The starting design is a 70-residue minibinder whose two helices lie against an RNA-binding protein from a Candidatus Bathyarchaeota archaeon (possibly just one domain of it). Every structure and binding effect here is computed, and none is measured.

Target: MRKTDRKSRGDLPTVRIGKRGITPSLIKEILKNLKKTGIVKVRILKTGFKDHTAEEIAMNIAEATDSNVTKMIGHTFTLRKAKR

Starting design: PSREEELILEYQRLQRLLASSPRLDASILAAGRLSPEDEEYMKAIPRNVRRSARRNMRSVRRQLREVRAQ

The two are predicted to dock like this:
């Protein structure tokens, strides 16, 4: 079974960033998924950008969650738990 | 791409991130009212992103010197 394959990533837990932006509860939810599976997909809703790029948002979330952005396509990015 | 090309692209990515980062603090993180503790926690995130980016740029610059010396 290929857990990191495209199909596996399509079934990953997905967290959405909406009009409230990056909040403590959003970060907690992402951390929970990273602890459970080591990887999480994040979708940025149109209202979640607030004049920022997906890269800016992804880097702030990765910093807050001690994770790495491993994939970025359009409005979606994937985080992988940092080694240590 | 070669190791050198990967490092150059990473350096340019970090430069772009630093150039665009200041507005993230005020806009993306000001989502409704937060407790003082939560507000301080959230404000630290973009500060830490900038600090990490600058640290990573120094590391990339060092690695480029090593690759070019080989």
């Amino acid at each position: 079974m290929r857990k990191t394959d495209r199909k596996s990533r399509g079934d990953l837990p997905t967290v959405r960033i909406g009009k409230r932006g990056i909040t403590p509860s959003l970060i907690k939810e992402i951390l929970k998924n990273l602890k459970k599976t080591g990887i999480v997909k994040v979708r940025i809703l149109k209202t979640g950008f607030k004049d920022h790029t997906a890269e800016e948002i992804a880097m702030n979330i990765a910093e807050a969650t001690d994770s790495n952005v491993t994939k970025m396509i359009g409005h979606t990015f994937t985080l992988r738990k940092a080694k240590r | 791409p070669s190791r050198e090309e990967e490092l150059i692209l990473e350096y340019q990515r970090l430069q772009r991130l630093l150039a665009s980062s200041p507005r993230l603090d005020a806009s993306i993180l000001a989502a409704g009212r937060l407790s003082p503790e939560d507000e301080e926690y959230m404000k630290a995130i973009p500060r830490n992103v900038r600090r990490s980016a600058r640290r990573n740029m120094r590391s990339v610059r060092r690695q480029l010197r090593e690759v070019r010396a080989q």

On the binder's first helix, R13 forms a salt bridge with target E55, L17 rests on target E56 and M59, and L24 and I28 reach target H52, N60 and I22. On the second, Y41, M42 and I45 cover a largely nonpolar target patch that includes P24, I27 and A64, while V49 meets target N60 and E63.

Each candidate carries mutations to the parent, the best binder so far, and is compared with it.

## Candidate 1

Q: Binder Y41 leans on target I27, and P46 grazes target N60. What comes of Y to F at position 41 and P to F at position 46?

A: Predicted affinity increases greatly, and this becomes the parent. F41 touches target I27 and K28, F46 lies against target N60, and the pose shifts, bringing binder L17 onto target N60 and E63. Replacing proline may steady the helix while adding contact surface, but neither mutation is isolated.

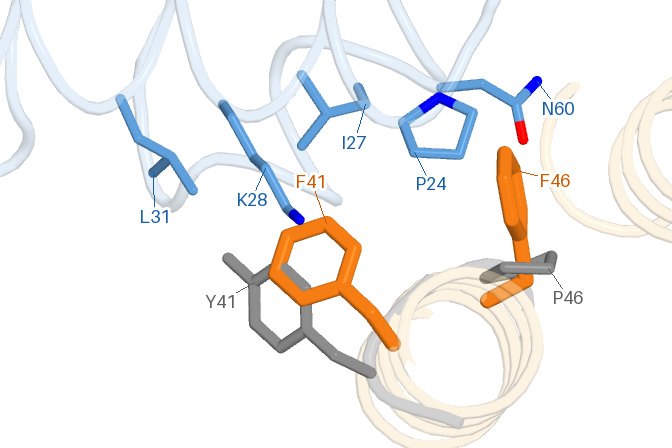
Mutations at 41 and 46 near target I27, K28 and N60, with the old binder overlaid on the new pose (old side chains gray, new orange, target blue). In every panel, a dashed line is a polar contact in that particular model; only those that persist from model to model count as bonds in the text.

## Candidate 2

Q: Binder L17 spans target M59, N60 and E63, I45 contacts target A64, and N56 brushes target E63. What about L to Q at position 17, I to F at position 45 and N to R at position 56?

A: The candidate is far less likely to bind, by the model, and has no reliable pose. Polar glutamine may suit the methionine poorly, or phenylalanine may crowd the alanine.

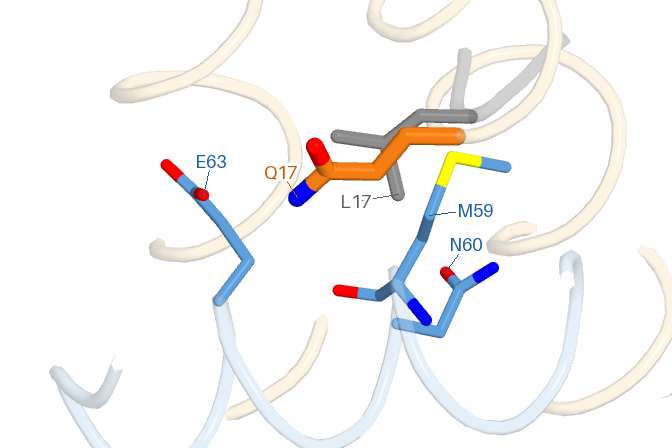
L to Q at position 17, overlaid on the parent's pose near target M59, N60 and E63.

## Candidate 3

Q: Binder R23 hydrogen-bonds to target H52 and forms a salt bridge with target E56. How does R to F at position 23 fare?

A: Computed binding goes down. F23 sits against target D51 and H52 but can make neither polar interaction, which probably explains the drop.

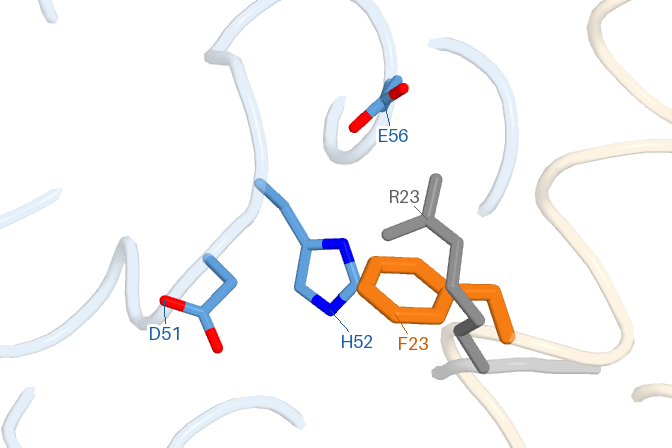
R to F at position 23, beside target D51, H52 and E56.

## Candidate 4

Q: Binder R23 holds target H52 and E56, while loop residue L34 touches target P24. What follows from R to T at position 23 and L to V at position 34?

A: The pair underperforms in silico. Both shorter side chains only skim their partners, and the salt bridge is gone. Lost reach and charge are plausible causes.

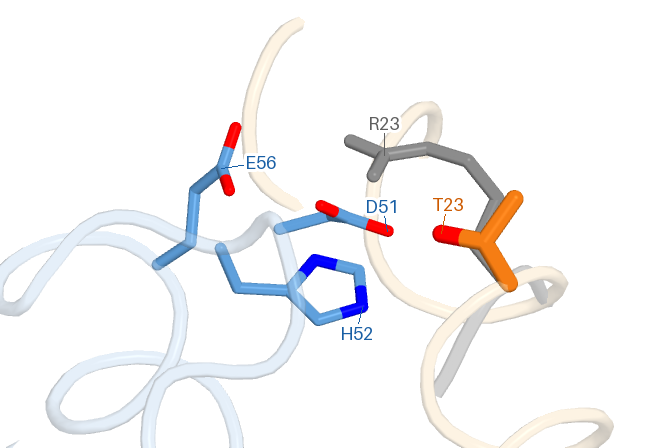
R to T at position 23, near target D51, H52 and E56.

## Candidate 5

Q: Binder L24 nestles against target I22, H52 and N60. Does L to I at position 24 matter?

A: Predicted affinity increases, giving a new parent. I24 keeps target H52 and N60 and trades I22 for E56, while binder R23 lets go of target H52. The different branching may fit better, though the contacts offer no clear explanation.

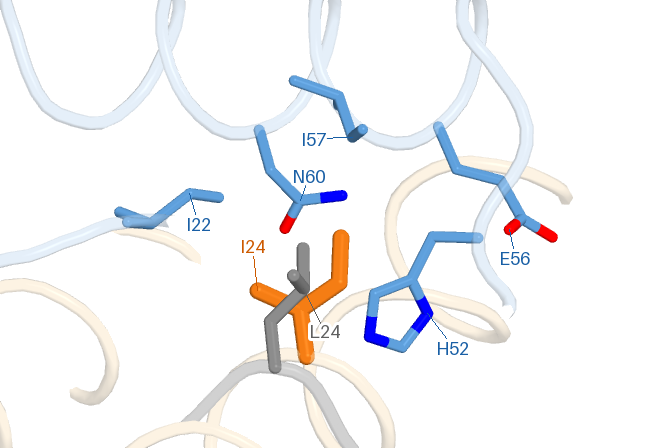
L to I at position 24, among target I22, H52, E56 and N60.

## Candidate 6

Q: Binder I45 rests on target A64, and F46 on target N60. What happens with I to L at position 45 and F to N at position 46?

A: The combination is computed to be strongly unfavorable. L45 keeps target A64 and adds I27, but N46 finds no lasting partner, and binder S21 loses its hydrogen bond to target N60. Removing the aromatic ring is the likelier culprit.

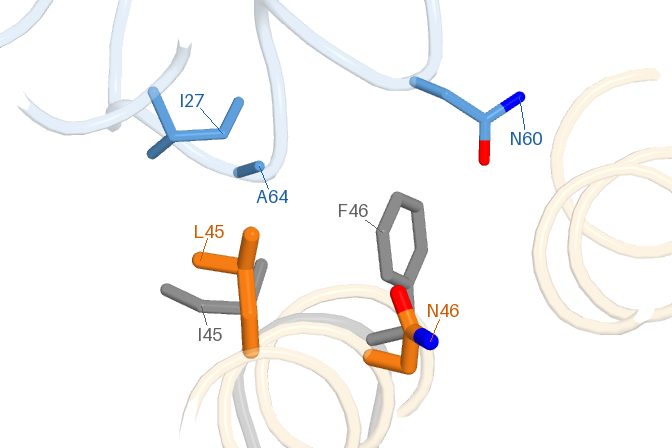
Mutations at 45 and 46, facing target I27, N60 and A64.

## Candidate 7

Q: Binder S21 hydrogen-bonds to target N60, and S27 hardly reaches target K50 and H52. How about S to Q at position 21 and S to T at position 27?

A: Computed binding goes down sharply. Q21 keeps the hydrogen bond, and T27 touches target K50 and hydrogen-bonds to H52. However, binder I24 leaves target E56 and F46 leaves target N60, so the added bulk may disturb more valuable packing.

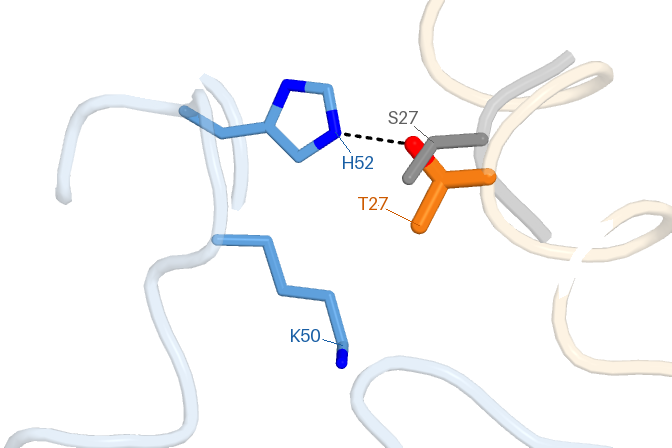
S to T at position 27, next to target K50 and H52.

## Candidate 8

Q: Binder I28 contacts target I22, and S52 hydrogen-bonds to target E63. What do I to V at position 28 and S to Y at position 52 do?

A: Predicted affinity decreases. V28 still reaches target I22, while Y52 leans on target E63 without the hydrogen bond. That loss may contribute, as may binder F46 coming off target N60.

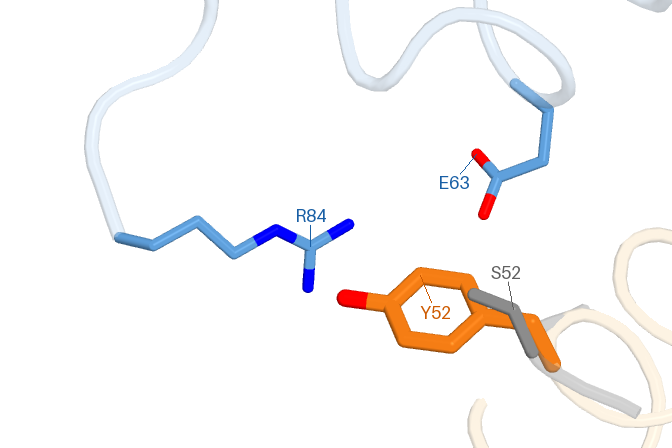
S to Y at position 52, with target E63 and R84.

## Candidate 9

Q: Binder A30 and E66 have no steady partners, and N56 just brushes target E63. What about A to S at position 30, N to K at position 56 and E to R at position 66?

A: This candidate outperforms the parent in silico and replaces it. K56 forms a salt bridge with target E63, and binder S52 settles against the same glutamate. S30 and R66 make no steady contact, so the charge pair is the likeliest reason, though it is not tested alone.

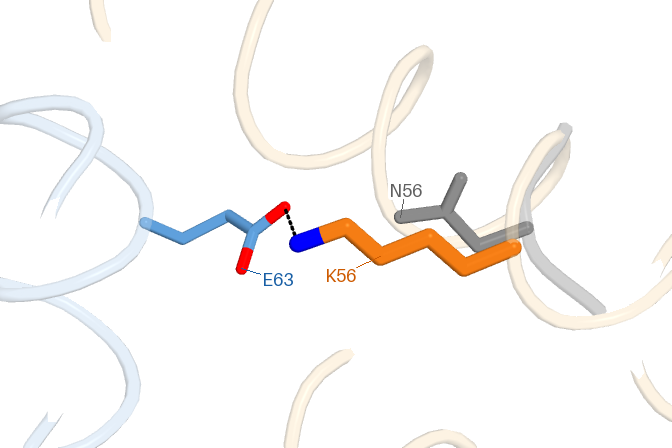
N to K at position 56, beside target E63.

## Candidate 10

Q: Binder I24 touches target H52, E56 and N60, and F41 covers target P24, I27 and K28. What if both revert, with I to L at position 24 and F to Y at position 41?

A: Computed binding is about level, and the parent stays. L24 gives up target E56 but gains I22 and F49, while Y41 loses target I27. The effects may cancel, or both positions may tolerate close relatives in this background.

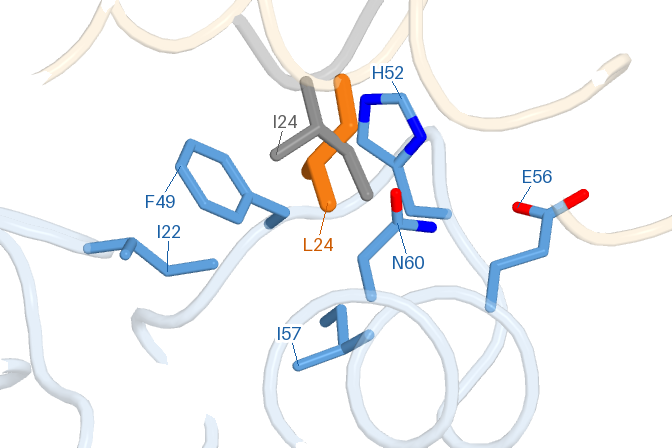
I to L at position 24, among target I22, F49, H52, E56 and N60.

## Candidate 11

Q: Binder I45, F46 and S52 meet target A64, N60 and E63, respectively. What comes of I to M at position 45, F to R at position 46 and S to A at position 52?

A: The model finds binding far less likely and settles on no trustworthy pose. Losing both the ring and the serine hydroxyl could undermine the second helix's grip, but the blame cannot be divided.

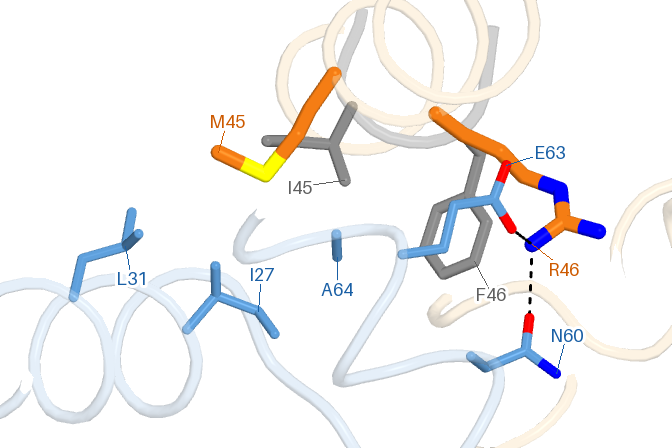
Mutations at 45 and 46, near target I27, N60, E63 and A64.

## Candidate 12

Q: Binder R3, Q12 and K43 make no steady target contact. How do R to E at position 3, Q to R at position 12 and K to A at position 43 fare?

A: Predicted affinity is essentially unchanged, so the parent is kept. The new residues also stay clear of the target, which probably explains the tolerance.

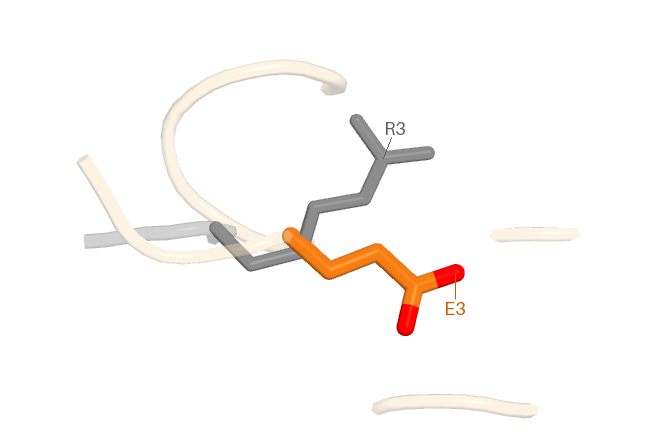
R to E at position 3, with no target residue close enough to draw.

## Candidate 13

Q: Binder L17 spans target M59, N60 and E63, S21 now only grazes target N60, and I28 meets target I22. What about L to M at position 17, S to T at position 21 and I to L at position 28?

A: These mutations are computed to be unfavorable. M17 and L28 keep the old partners, and T21 hydrogen-bonds to target N60, but binder F46 loses that asparagine. As in candidate 7, a larger residue at 21 may compete with the ring.

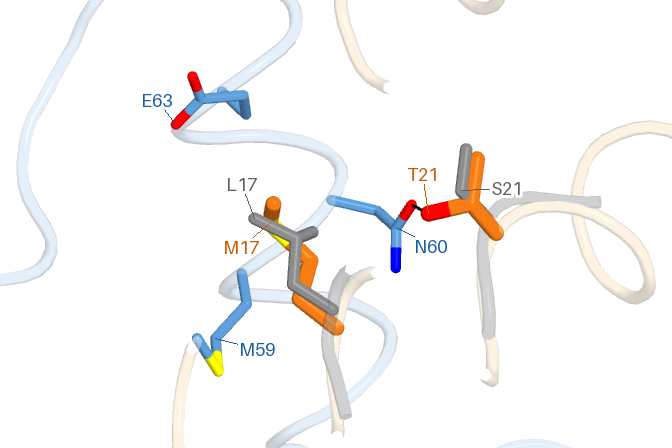
Mutations at 17 and 21, against target M59, N60 and E63.

## Candidate 14

Q: Binder R13 and L17 both touch target M59, and S27 skims target K50 and H52. What follows from R to Y at position 13, L to F at position 17 and S to Y at position 27?

A: Predicted affinity decreases steeply despite new contacts. Y13 hydrogen-bonds to target E63, F17 keeps leucine's partners, and Y27 reaches target G21, I22, I57 and the G48 backbone. Yet binder I24 loses target H52, F41 loses target I27, and D38 loses a salt bridge to target K28. The rings may push the binder out of its seat.

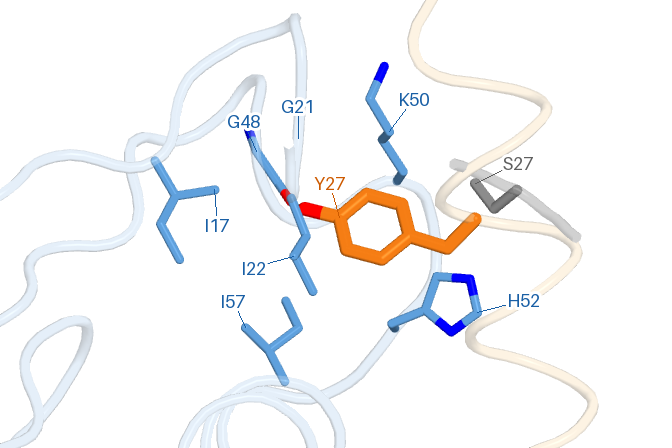
S to Y at position 27, among target G21, I22, G48, K50, H52 and I57.

## Candidate 15

Q: Binder S21 sits near target N60, R23 pairs with target E56, and S52 hydrogen-bonds to target E63. What happens with S to H at position 21, R to N at position 23 and S to Y at position 52?

A: Computed binding goes down heavily, with no dependable pose. Removing the charge at 23 and enlarging both serines echo earlier setbacks, so all may contribute.

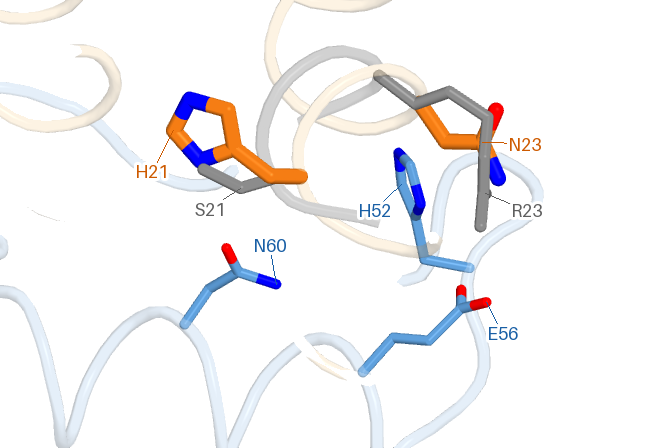
Mutations at 21 and 23, near target H52, E56 and N60.

## Candidate 16

Q: Binder S2, A19 and P22 have no steady target partners. What do S to N at position 2, A to E at position 19 and P to H at position 22 do?

A: The candidate is more likely to bind, by the model, and becomes the parent. None of the new residues holds the target, though binder M42 gains target I22 and D38 loses its salt bridge to target K28. The contacts do not explain the gain; removing a helical proline might help indirectly.

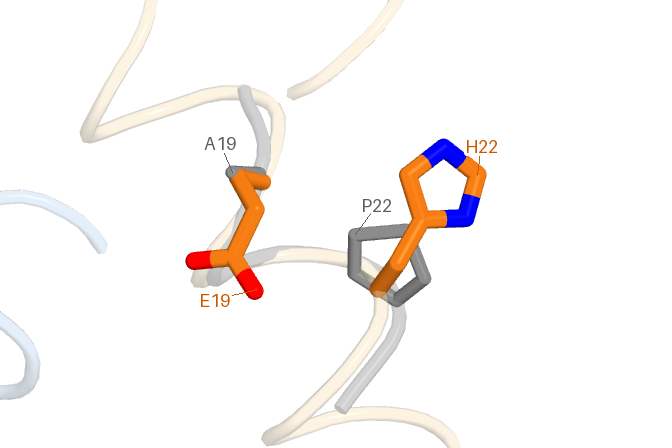
Mutations at 19 and 22, with no target residue close enough to draw.

## Candidate 17

Q: Binder R13 lies against target M59. How does R to Y at position 13 fare alone?

A: Computed binding holds about steady, and the parent stays. Y13 keeps the contact, and binder R16 joins it. A ring apparently serves as well here as arginine's hydrocarbon stem, which points suspicion in candidate 14 toward positions 17 and 27.

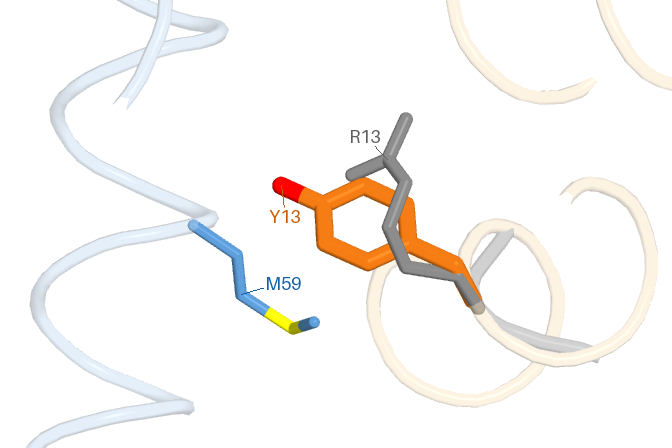
R to Y at position 13, beside target M59.

## Candidate 18

Q: Binder D38 touches target P24, F41 covers target P24, I27 and K28, and V49 meets target E63 and A64. What about D to I at position 38, F to E at position 41 and V to H at position 49?

A: This set underperforms badly in silico, and the model cannot place it with confidence. A charge on the nonpolar patch and a bulkier residue beside target A64 are both plausible causes.

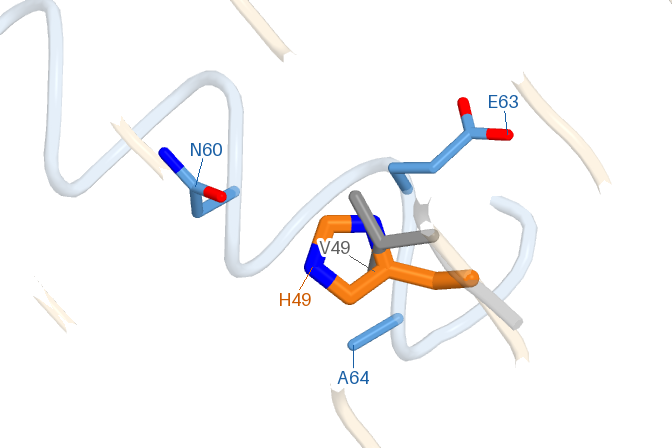
V to H at position 49, near target N60, E63 and A64.

## Candidate 19

Q: Binder L17 spans target M59, N60 and E63, R23 pairs with target E56, and M42 covers target I22, T23 and P24. What comes of L to N at position 17, R to K at position 23 and M to V at position 42?

A: Predicted affinity decreases. K23 preserves the salt bridge, but N17 retains only target M59 and V42 only target P24. Reduced nonpolar coverage is the probable cost.

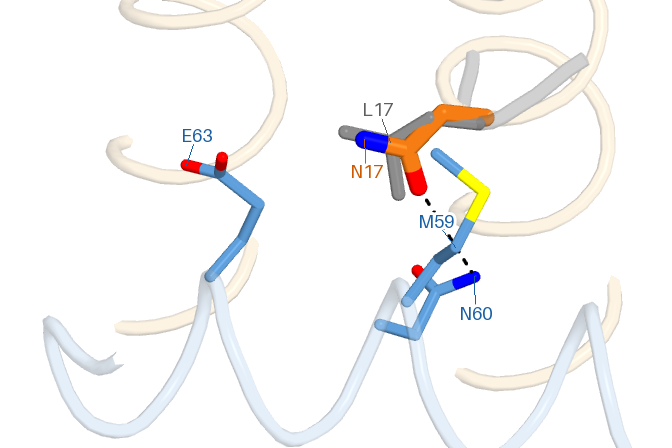
L to N at position 17, facing target M59, N60 and E63.

## What the target wants

The best design is candidate 16, which also carries the mutations of candidates 1, 5 and 9. It far outperforms the start in silico, with a confidently predicted interface.

Final design: PNREEELILEYQRLQRLLESSHRIDASILSAGRLSPEDEEFMKAIFRNVRRSARRKMRSVRRQLRRVRAQ

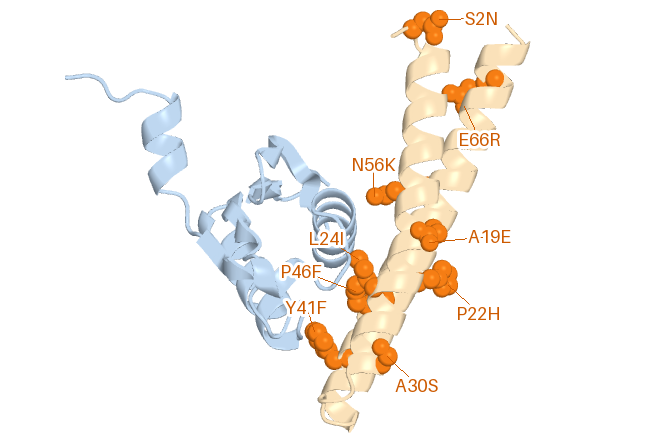
The final complex, with the target pale blue, the binder pale orange and side chains that differ from the start as orange spheres.

The predictions favor a nonpolar core on the binder: L17 across target M59, N60 and E63, isoleucine or leucine at 24 near target H52, and F46 against target N60. They also favor an aromatic at 41 and a long side chain such as M42 over target P24 and its neighbors, with I28 on target I22, and I45 and V49 beside target A64.

Around that core, the model prefers positive charges facing the target's glutamates, with R23 at E56 and K56 at E63; R16 also pairs with target E55. Binder S52 supplies a small hydrogen-bonding partner for target E63, and position 13 accepts arginine or tyrosine.

The predictions argue against polar replacements at 17, 41 and 46, loss of the charge at 23, and larger residues at 21, 27 and 52, although most of this evidence comes from combined mutations. In these models, extra contacts tend not to pay when existing packing is lost.